Designing a nanobody against a PadR transcription regulator

The target is a PadR N-terminal domain-containing transcription regulator from Micrococcaceae, possibly just one domain of the protein. The binder is a 124-residue nanobody.

Target sequence: MPAETGGFPRYPGTWQRALLPMCLLAGLENGSNHGYALAKKLEERGFSPLKGATLYPALGKLEEAGYIRGAWKEGRGAPGRKVYALTASGRERLRTLRMLWDSFQSTVSRPHEQ

Starting binder sequence: QVQLQQSGGGLVQAGGSLRLSCAASGRNFRPYETGWFRQAPGKEREFVGGISLVTGRTTYADSVRGRFTISRDDAKATVYLQMNSLKPEDTAVYYCATEVVIEEEGKEEDEVIWGQGTQVTVSS

The predicted pose of the binder on its target:
Amino acid sequence: MPAETGGFPRYPGTWQRALLPMCLLAGLENGSNHGYALAKKLEERGFSPLKGATLYPALGKLEEAGYIRGAWKEGRGAPGRKVYALTASGRERLRTLRMLWDSFQSTVSRPHEQ
Amino acid sequence: QVQLQQSGGGLVQAGGSLRLSCAASGRNFRPYETGWFRQAPGKEREFVGGISLVTGRTTYADSVRGRFTISRDDAKATVYLQMNSLKPEDTAVYYCATEVVIEEEGKEEDEVIWGQGTQVTVSS
């Protein structure tokens, strides 16, 4: 692969925005977390820095759809903050999205050998 | 440099109403979530209710559902807690907490800011 010189993002921004909901769900599959921690984990894995103006509306849509549930929790010795967890339907949605991604990746890579 | 100023509160007879306010001030910040908490003497602090400042969705503890309502005025960066049908058991110090993103030098930091607390006393 070409080196990441010049500060270009590792992945196209349109891909990152499209896949953000699935990645946020995946970030919660092994336990609850607050939104800032999810964003930092995605950045560590190669996402461009995730602005609050992008992150929080995305979490809001997942919550409105019933895929995650937010609750204000008292911290372990720290001030409380809103923590998100997957719901049962969120786990099913993540499973479905992963299957669709596997299929879509194949479709995009070999759509008709043009 | 973001601060929350609480107001409202005081003494009220059982069955009465009070409205608490939680006003945010500062520069280069955007609030995303506000929660209300309360702590009675000798007890642990407990969640009362919260509002998403993105979606407007509210949630409430079972002990206050149907009696307390959270609303907001975005122009004033203020969140309100309307407390109706108050009971002596609602006596506590009430706190608001707001999750904000503060922007400085092109970077964002997420913080939770707490208000100073407001005493609510409900007499029987």
């Amino acid at each position: 692969m070409p080196a990441e010189t010049g500060g270009f993002p590792r992945y196209p921004g349109t891909w990152q925005r499209a896949l953000l909901p699935m990645c946020l769900l995946a970030g919660l599959e092994n336990g609850s977390n607050h939104g800032y921690a999810l964003a930092k984990k995605l950045e560590e894995r190669g996402f461009s820095p995730l602005k609050g103006a992008t992150l929080y509306p995305a979490l809001g849509k997942l919550e409105e759809a019933g895929y995650i549930r937010g609750a204000w929790k008292e911290g372990r010795g720290a001030p409380g903050r809103k923590v998100y967890a997957l719901t049962a339907s969120g786990r099913e949605r993540l499973r479905t999205l992963r299957m669709l991604w596997d299929s879509f990746q194949s479709t995009v890579s070999r759509p008709h050998e043009q | 440099q973001v601060q929350l100023q609480q107001s409202g509160g005081g003494l009220v007879q059982a069955g009465g109403s009070l409205r608490l306010s939680c006003a945010a001030s500062g520069r280069n910040f955007r609030p995303y979530e506000t929660g209300w908490f309360r702590q009675a003497p000798g007890k642990e602090r407990e969640f009362v209710g919260g509002i998403s400042l993105v979606t407007g969705r509210t949630t409430y503890a079972d002990s206050v559902r149907g009696r307390f309502t959270i609303s907001r005025d975005d122009a004033k960066a203020t969140v309100y807690l309307q407390m109706n049908s108050l009971k002596p058991e609602d006596t506590a110090v009430y706190y608001c907490a707001t999750e904000v993103v503060i922007e400085e030098e092109g970077k964002e930091e997420d913080e939770v800011i707490w208000g100073q607390g407001t005493q609510v006393t409900v007499s029987s």

The site on the target spans helical residues, including Tyr36, Gly52, Ala53 and Tyr56, strand residues Trp72, Arg81 and Lys82, and loop residues such as Lys51, Pro79 and Gly80. Numbering runs sequentially along each chain and follows no antibody scheme.

Every structure and outcome here comes from a computer model, so the effects are plausible predictions that no experiment has checked. Each step makes one substitution in the running best, initially the starting binder.

Step 1. The binder's Asp110, in CDR3, packs against the target's Tyr36, hydrogen-bonds to Tyr56 and forms a salt bridge with Arg81. Would D110G make the binder better?

Prediction: Probably yes, by a large margin. Glycine only grazes Tyr36. Elsewhere, binder Arg57 gains a salt bridge to target Glu63, and binder Val101 loses its packing on target Tyr56. The contacts do not readily explain the gain; perhaps confining a carboxylate beside the aromatic rings costs more than its bonds repay. D110G is carried forward.

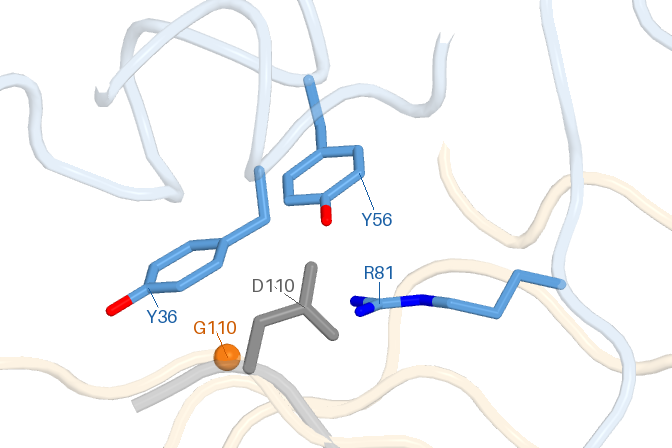
D110G beside target Tyr36, Tyr56 and Arg81, with the old side chain gray, the new one orange and target residues blue. The close-ups each come from a single predicted structure, whose polar contacts are dashed; the text goes by what most predictions agree on, which may be fewer bonds.

Step 2. The binder's Tyr32, in CDR1, lies against the target's Gly52 and Tyr56 and hydrogen-bonds to the backbone of Ala53. Which binds more strongly, Y32S or the running best?

Prediction: The running best appears far stronger. With serine, the model cannot place the binder reliably. The ring probably supplies a broad surface against the helix that a short side chain cannot replace.

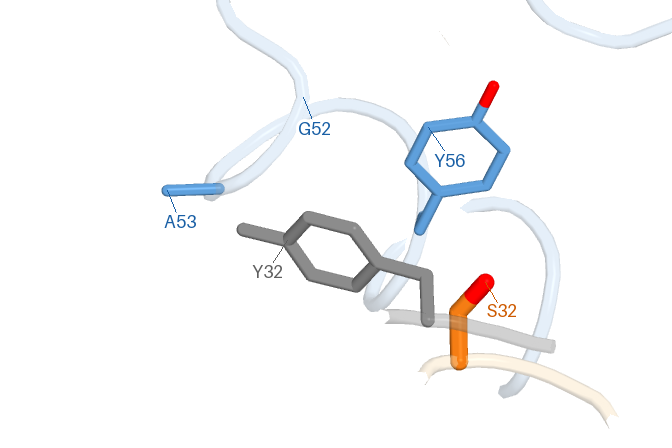
Y32S with target Gly52, Ala53 and Tyr56.

Step 3. The binder's Thr34, in CDR1, only brushes the target's Trp72. Does T34I weaken the hold on the target?

Prediction: Yes, the modelled hold is reduced. Isoleucine touches Trp72 just as lightly, but neighboring contacts rearrange. Binder Glu33 gains packing on target Tyr56 and loses its salt bridge to Lys82, while binder Arg45 and Glu108 lose packing on target Glu74 and Lys51, respectively. The harm is probably indirect, through the positioning of other residues.

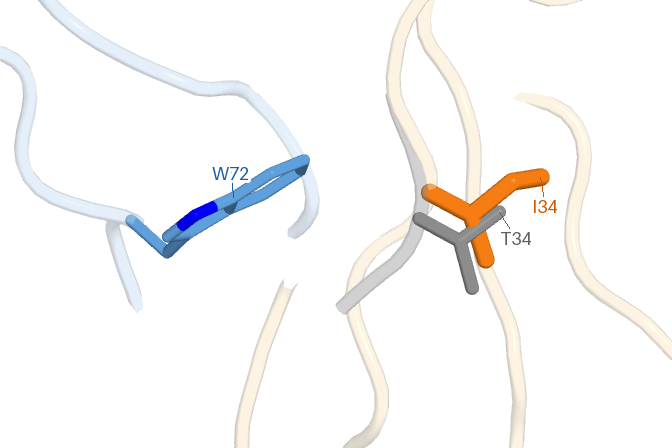
T34I with target Trp72.

Step 4. The binder's Val101, in CDR3, now makes only glancing contact with the target's Gly52 and Tyr56. Would V101Y improve the binder?

Prediction: Probably, yes. Tyrosine packs against the target's Tyr36, Lys51, Gly52 and Tyr56. Binder Glu99 also gains a hydrogen bond to the backbone of target Lys82, though it loses a salt bridge to Arg81. The larger ring likely fills space between the target's tyrosines that valine leaves open. V101Y joins the running best.

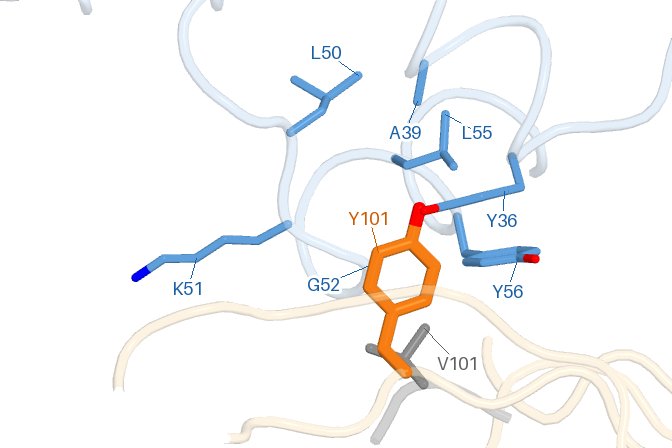
V101Y with target residues including Tyr36, Lys51, Gly52 and Tyr56.

Step 5. The binder's Arg30, in CDR1, just reaches the target's Ala53. Rank R30F against the running best: which binds more strongly?

Prediction: The running best is expected to bind much more strongly. Phenylalanine makes no lasting contact with the target, and binder Arg57 ends up near target Lys82, pairing two positive charges. Losing so faint a contact hardly explains the drop, so Arg30 may help shape CDR1.

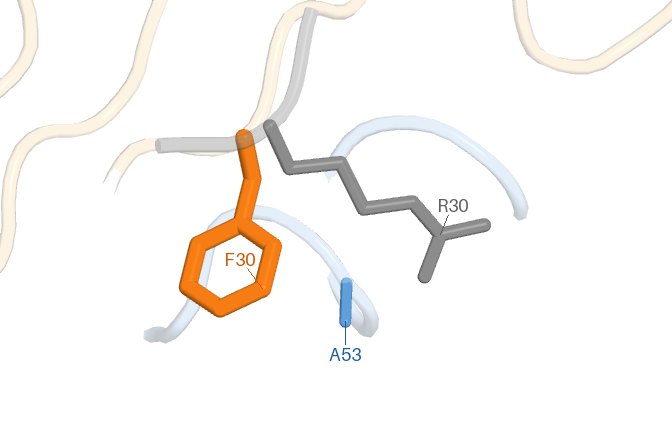
R30F with target Ala53.

Step 6. The binder's Tyr101 rests against the target's Tyr36, Lys51, Gly52 and Tyr56. Does Y101S loosen the binder's grip?

Prediction: Yes, the computed grip is weaker. Serine keeps no steady contact with the target, and binder Val54 loses its packing on target Tyr56. Since both valine and serine fall short of tyrosine, this position seems to need a side chain large enough to reach the helical surface.

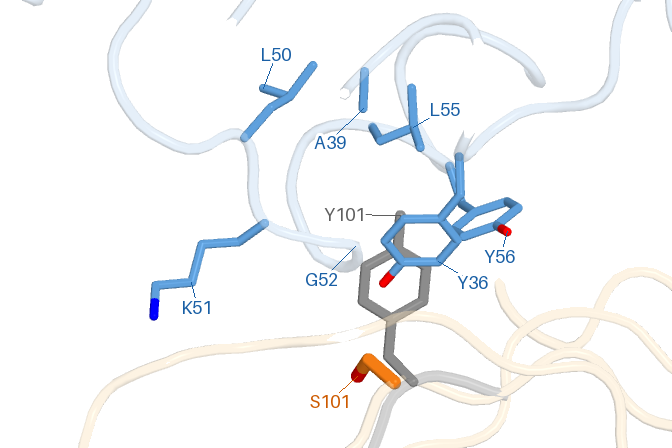
Y101S with target residues including Tyr36, Lys51, Gly52 and Tyr56.

Step 7. The binder's Gly110, in CDR3, grazes the target's Tyr36. Would G110Y make the binder better?

Prediction: Probably not; it looks about the same. The new ring packs on the target's Tyr36, Ala39, Gly52, Leu55 and Tyr56 and hydrogen-bonds to the backbone of Leu50. However, binder Tyr101 loses its packing on Tyr36 and Tyr56. The two binder rings apparently compete for one patch, so the second adds little. Glycine stays.

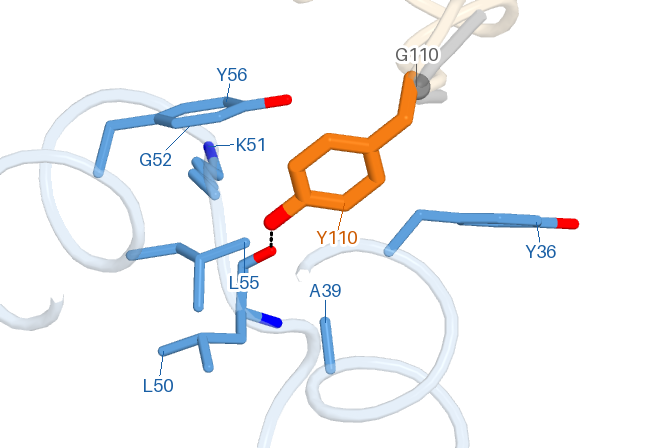
G110Y with target residues including Tyr36, Ala39, Leu50, Leu55 and Tyr56.

Step 8. The binder's Val112, in CDR3, packs against the target's Pro79 and Arg81. Which binds more strongly, V112S or the running best?

Prediction: The variant appears stronger. Serine still packs on Arg81 and adds a hydrogen bond to the backbone of target Gly80. Binder Ala97 now packs on Gly80 too, binder Glu99 packs on target Tyr56, and binder Arg45 forms a salt bridge with target Glu74. The hydroxyl likely gives the loop's backbone a partner that valine cannot provide. V112S is carried forward.

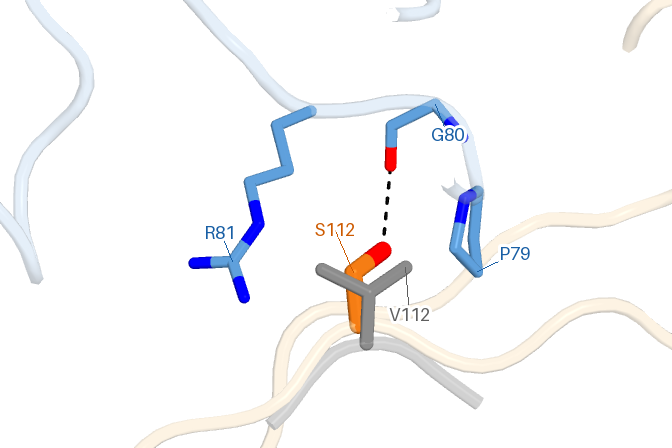
V112S with target Pro79, Gly80 and Arg81.

Step 9. The binder's Ser112 hydrogen-bonds to the backbone of target Gly80 and lies against Arg81. Does S112K reduce the hold on the target?

Prediction: Yes, the expected hold falls sharply. No dependable binding arrangement emerges. A likely cause is that lysine brings a positive charge close to the target's Arg81, on a surface that also carries Lys73 and Lys82.

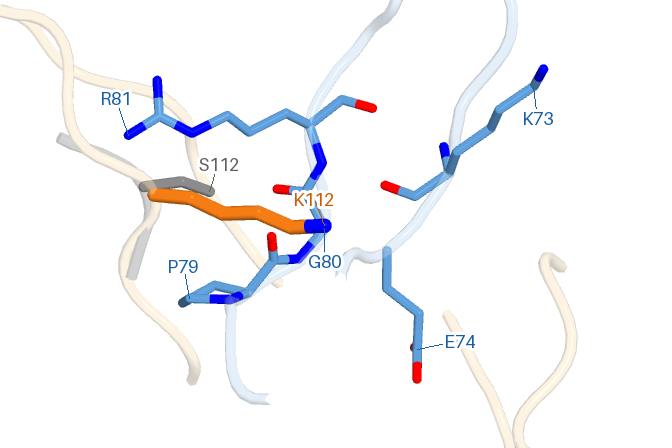
S112K laid onto the earlier design's pose, with target Lys73, Glu74, Pro79, Gly80 and Arg81.

Step 10. The running best still has Ser112, in contact with the target's Gly80 and Arg81. Would S112I be an improvement?

Prediction: Probably not; it looks worse. Isoleucine packs on Arg81, but its side chain cannot hydrogen-bond to Gly80. Binder Ala97 also loses its packing on Gly80, and new polar contacts elsewhere do not appear to compensate. As with valine, a branched hydrophobic group seems a poorer partner for this loop.

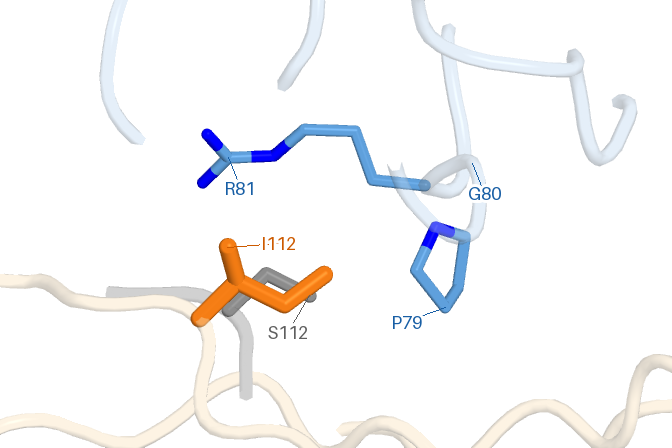
S112I with target Pro79, Gly80 and Arg81.

Step 11. The binder's Gly35, in CDR1, lightly touches the target's Trp72. Rank G35T against the running best: which binds more strongly?

Prediction: The running best appears stronger by far. The model finds no convincing placement for the threonine variant. Glycine may matter because it leaves room for Trp72, which packs against the binder's nearby Glu33, Phe37 and Phe47.

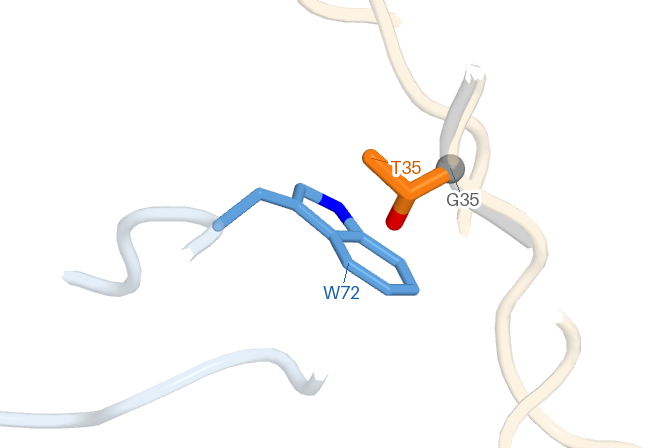
G35T laid onto the earlier design's pose, with target Trp72.

Step 12. The binder's Gly50, in CDR2, also makes slight contact with the target's Trp72. Does G50R weaken the binder's hold?

Prediction: Yes, the modelled hold is greatly reduced. Arginine packs on target Glu64 and forms a salt bridge with it, but the binder shifts position. Binder Tyr32 loses its contacts with target Gly52 and Ala53, and binder Glu33 approaches the similarly charged target Glu63. Added bulk near Trp72 probably forces the move, at a cost the salt bridge cannot cover.

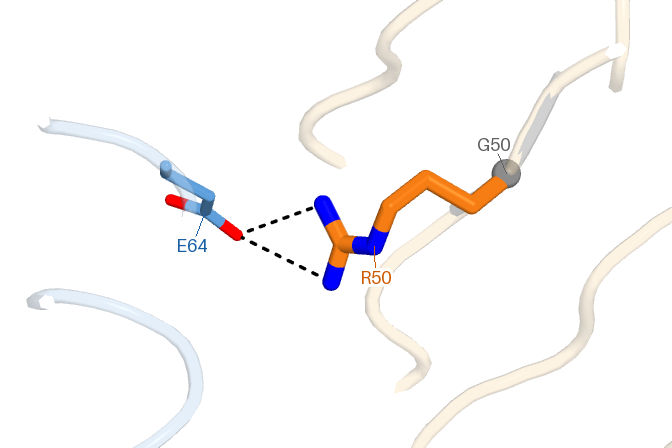
G50R with target Glu64, the old binder laid onto the new pose.

Step 13. The binder's Gly35 sits at the edge of contact with target Trp72. Would G35K make the binder better?

Prediction: Probably not; it looks much worse. The binder again has no reliable placement. Lysine's charge may be unwelcome near target Arg81 and Lys82, but neutral threonine fares badly too, so lack of space is the simpler inference.

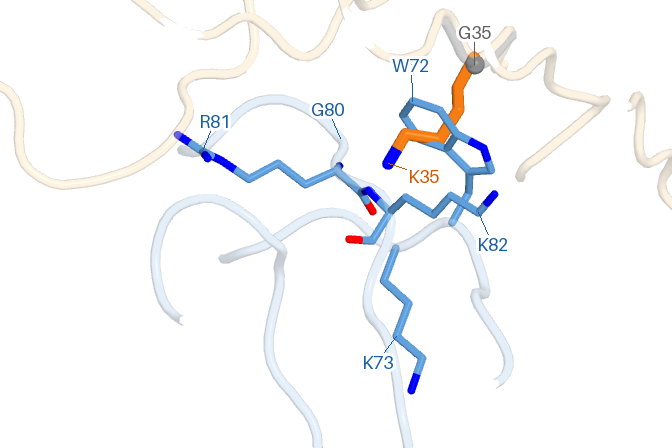
G35K laid onto the earlier design's pose, with target Trp72, Lys73, Gly80, Arg81 and Lys82.

Step 14. The binder's Ser112 bonds to the backbone of target Gly80 and packs on Arg81. Which binds more strongly, S112Q or the running best?

Prediction: Neither; they look about equivalent. Glutamine keeps both contacts, although binder Glu33 and Phe37 trade their packing on target Trp72 for contacts elsewhere. A longer side chain thus seems acceptable at position 112 if it is neutral and can make the hydrogen bond. Serine stays.

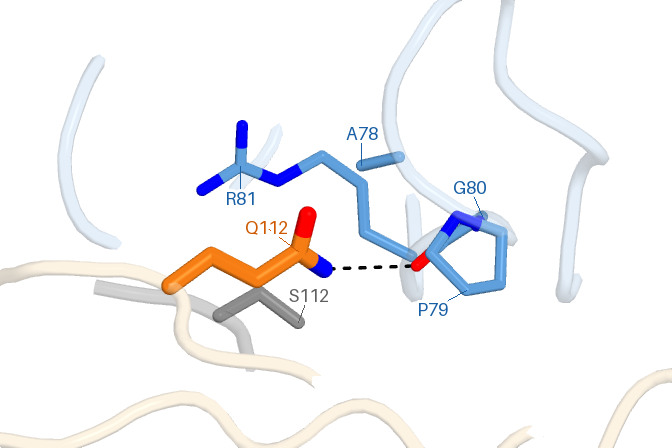
S112Q with target Ala78, Pro79, Gly80 and Arg81.

Step 15. The binder's Tyr32 now packs on the target's Gly52, Ala53 and Tyr56, and still bonds to the Ala53 backbone. Does Y32Q reduce the hold?

Prediction: Yes, the computed hold is far weaker. Glutamine retains only the packing on Tyr56, and binder Glu99 loses several contacts, including its bond to the backbone of target Lys82. Neither serine nor glutamine replaces tyrosine, suggesting that the flat ring matters and polarity alone is insufficient.

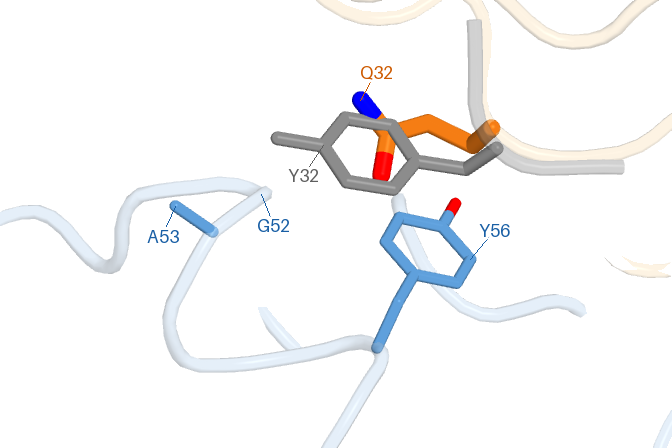
Y32Q with target Gly52, Ala53 and Tyr56.

Step 16. The binder's Gly110 lightly touches the target's Tyr36 and Arg81. Would G110E improve the binder?

Prediction: Probably not; it looks far worse. The model cannot settle on a trustworthy complex. Both acidic residues tried here fare poorly, whereas tiny glycine and bulky tyrosine perform alike. That points to negative charge rather than size as the problem, despite the nearby Arg81.

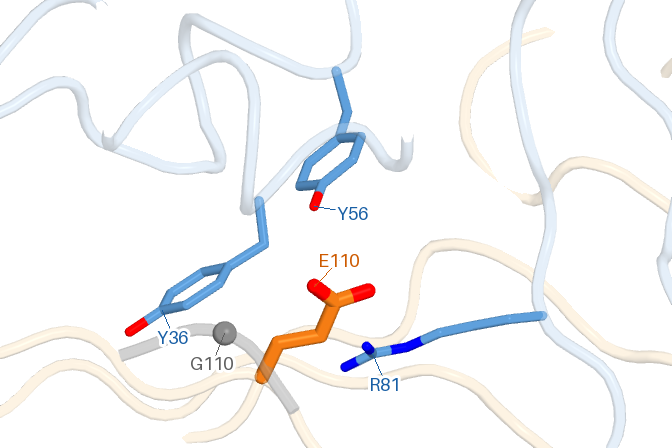
G110E with target Tyr36, Tyr56 and Arg81.

Step 17. The binder's Gly50 skims the target's Trp72. Rank G50V against the running best: which binds more strongly?

Prediction: The running best is expected to bind far more strongly. The valine variant has no credible placement on the target. Since a modest hydrophobic side chain and a long charged one both do badly, the position probably needs to stay open.

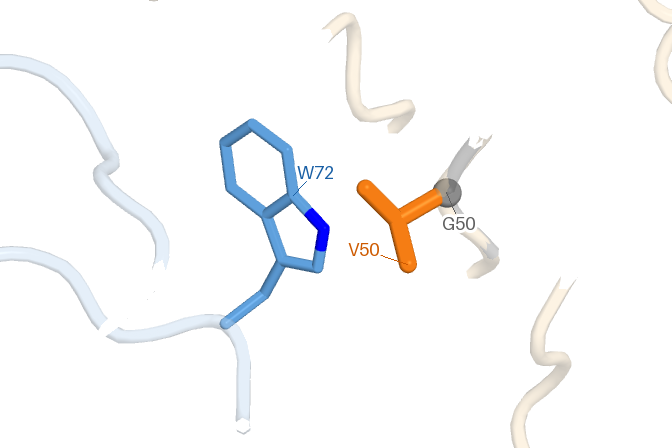
G50V laid onto the earlier design's pose, with target Trp72.

The best design overall is D110G + V101Y + V112S. It is predicted to be far better than the starting binder, and its interface is modelled with confidence.

Final binder sequence: QVQLQQSGGGLVQAGGSLRLSCAASGRNFRPYETGWFRQAPGKEREFVGGISLVTGRTTYADSVRGRFTISRDDAKATVYLQMNSLKPEDTAVYYCATEVYIEEEGKEEGESIWGQGTQVTVSS

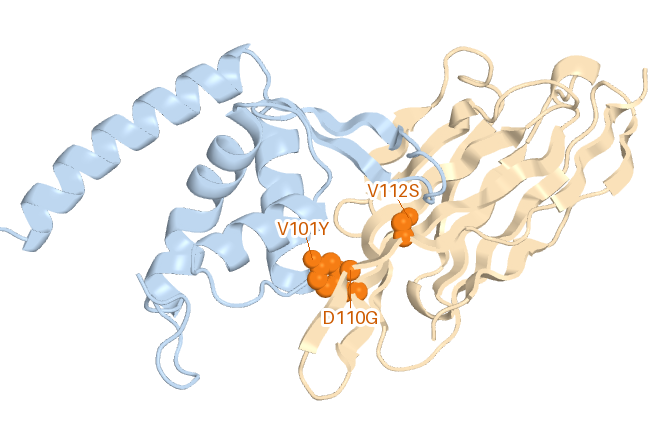
The whole final complex, with the target pale blue, the binder pale orange and the side chains that differ from the start as orange spheres.

On the target's helical patch around Tyr36, Gly52 and Tyr56, the predictions favor tyrosines at binder positions 32 and 101, with no benefit from another at 110. At the target's Gly80 loop, they favor a neutral hydrogen-bonding side chain at binder position 112, either serine or glutamine. Around target Trp72, they favor glycines at binder positions 35 and 50, which appear to leave room for it to pack against binder Phe37 and Phe47. Binder Glu33, Arg45 and Glu99 add polar contacts with target Lys82, Glu74 and Tyr56, respectively, though no substitution tests them directly.

The predictions argue against acidic residues at binder position 110, lysine or branched hydrophobic residues at 112, smaller replacements for either tyrosine, and added bulk at 35 or 50. They also favor keeping binder Arg30 and Thr34, which seem to matter despite scarcely touching the target.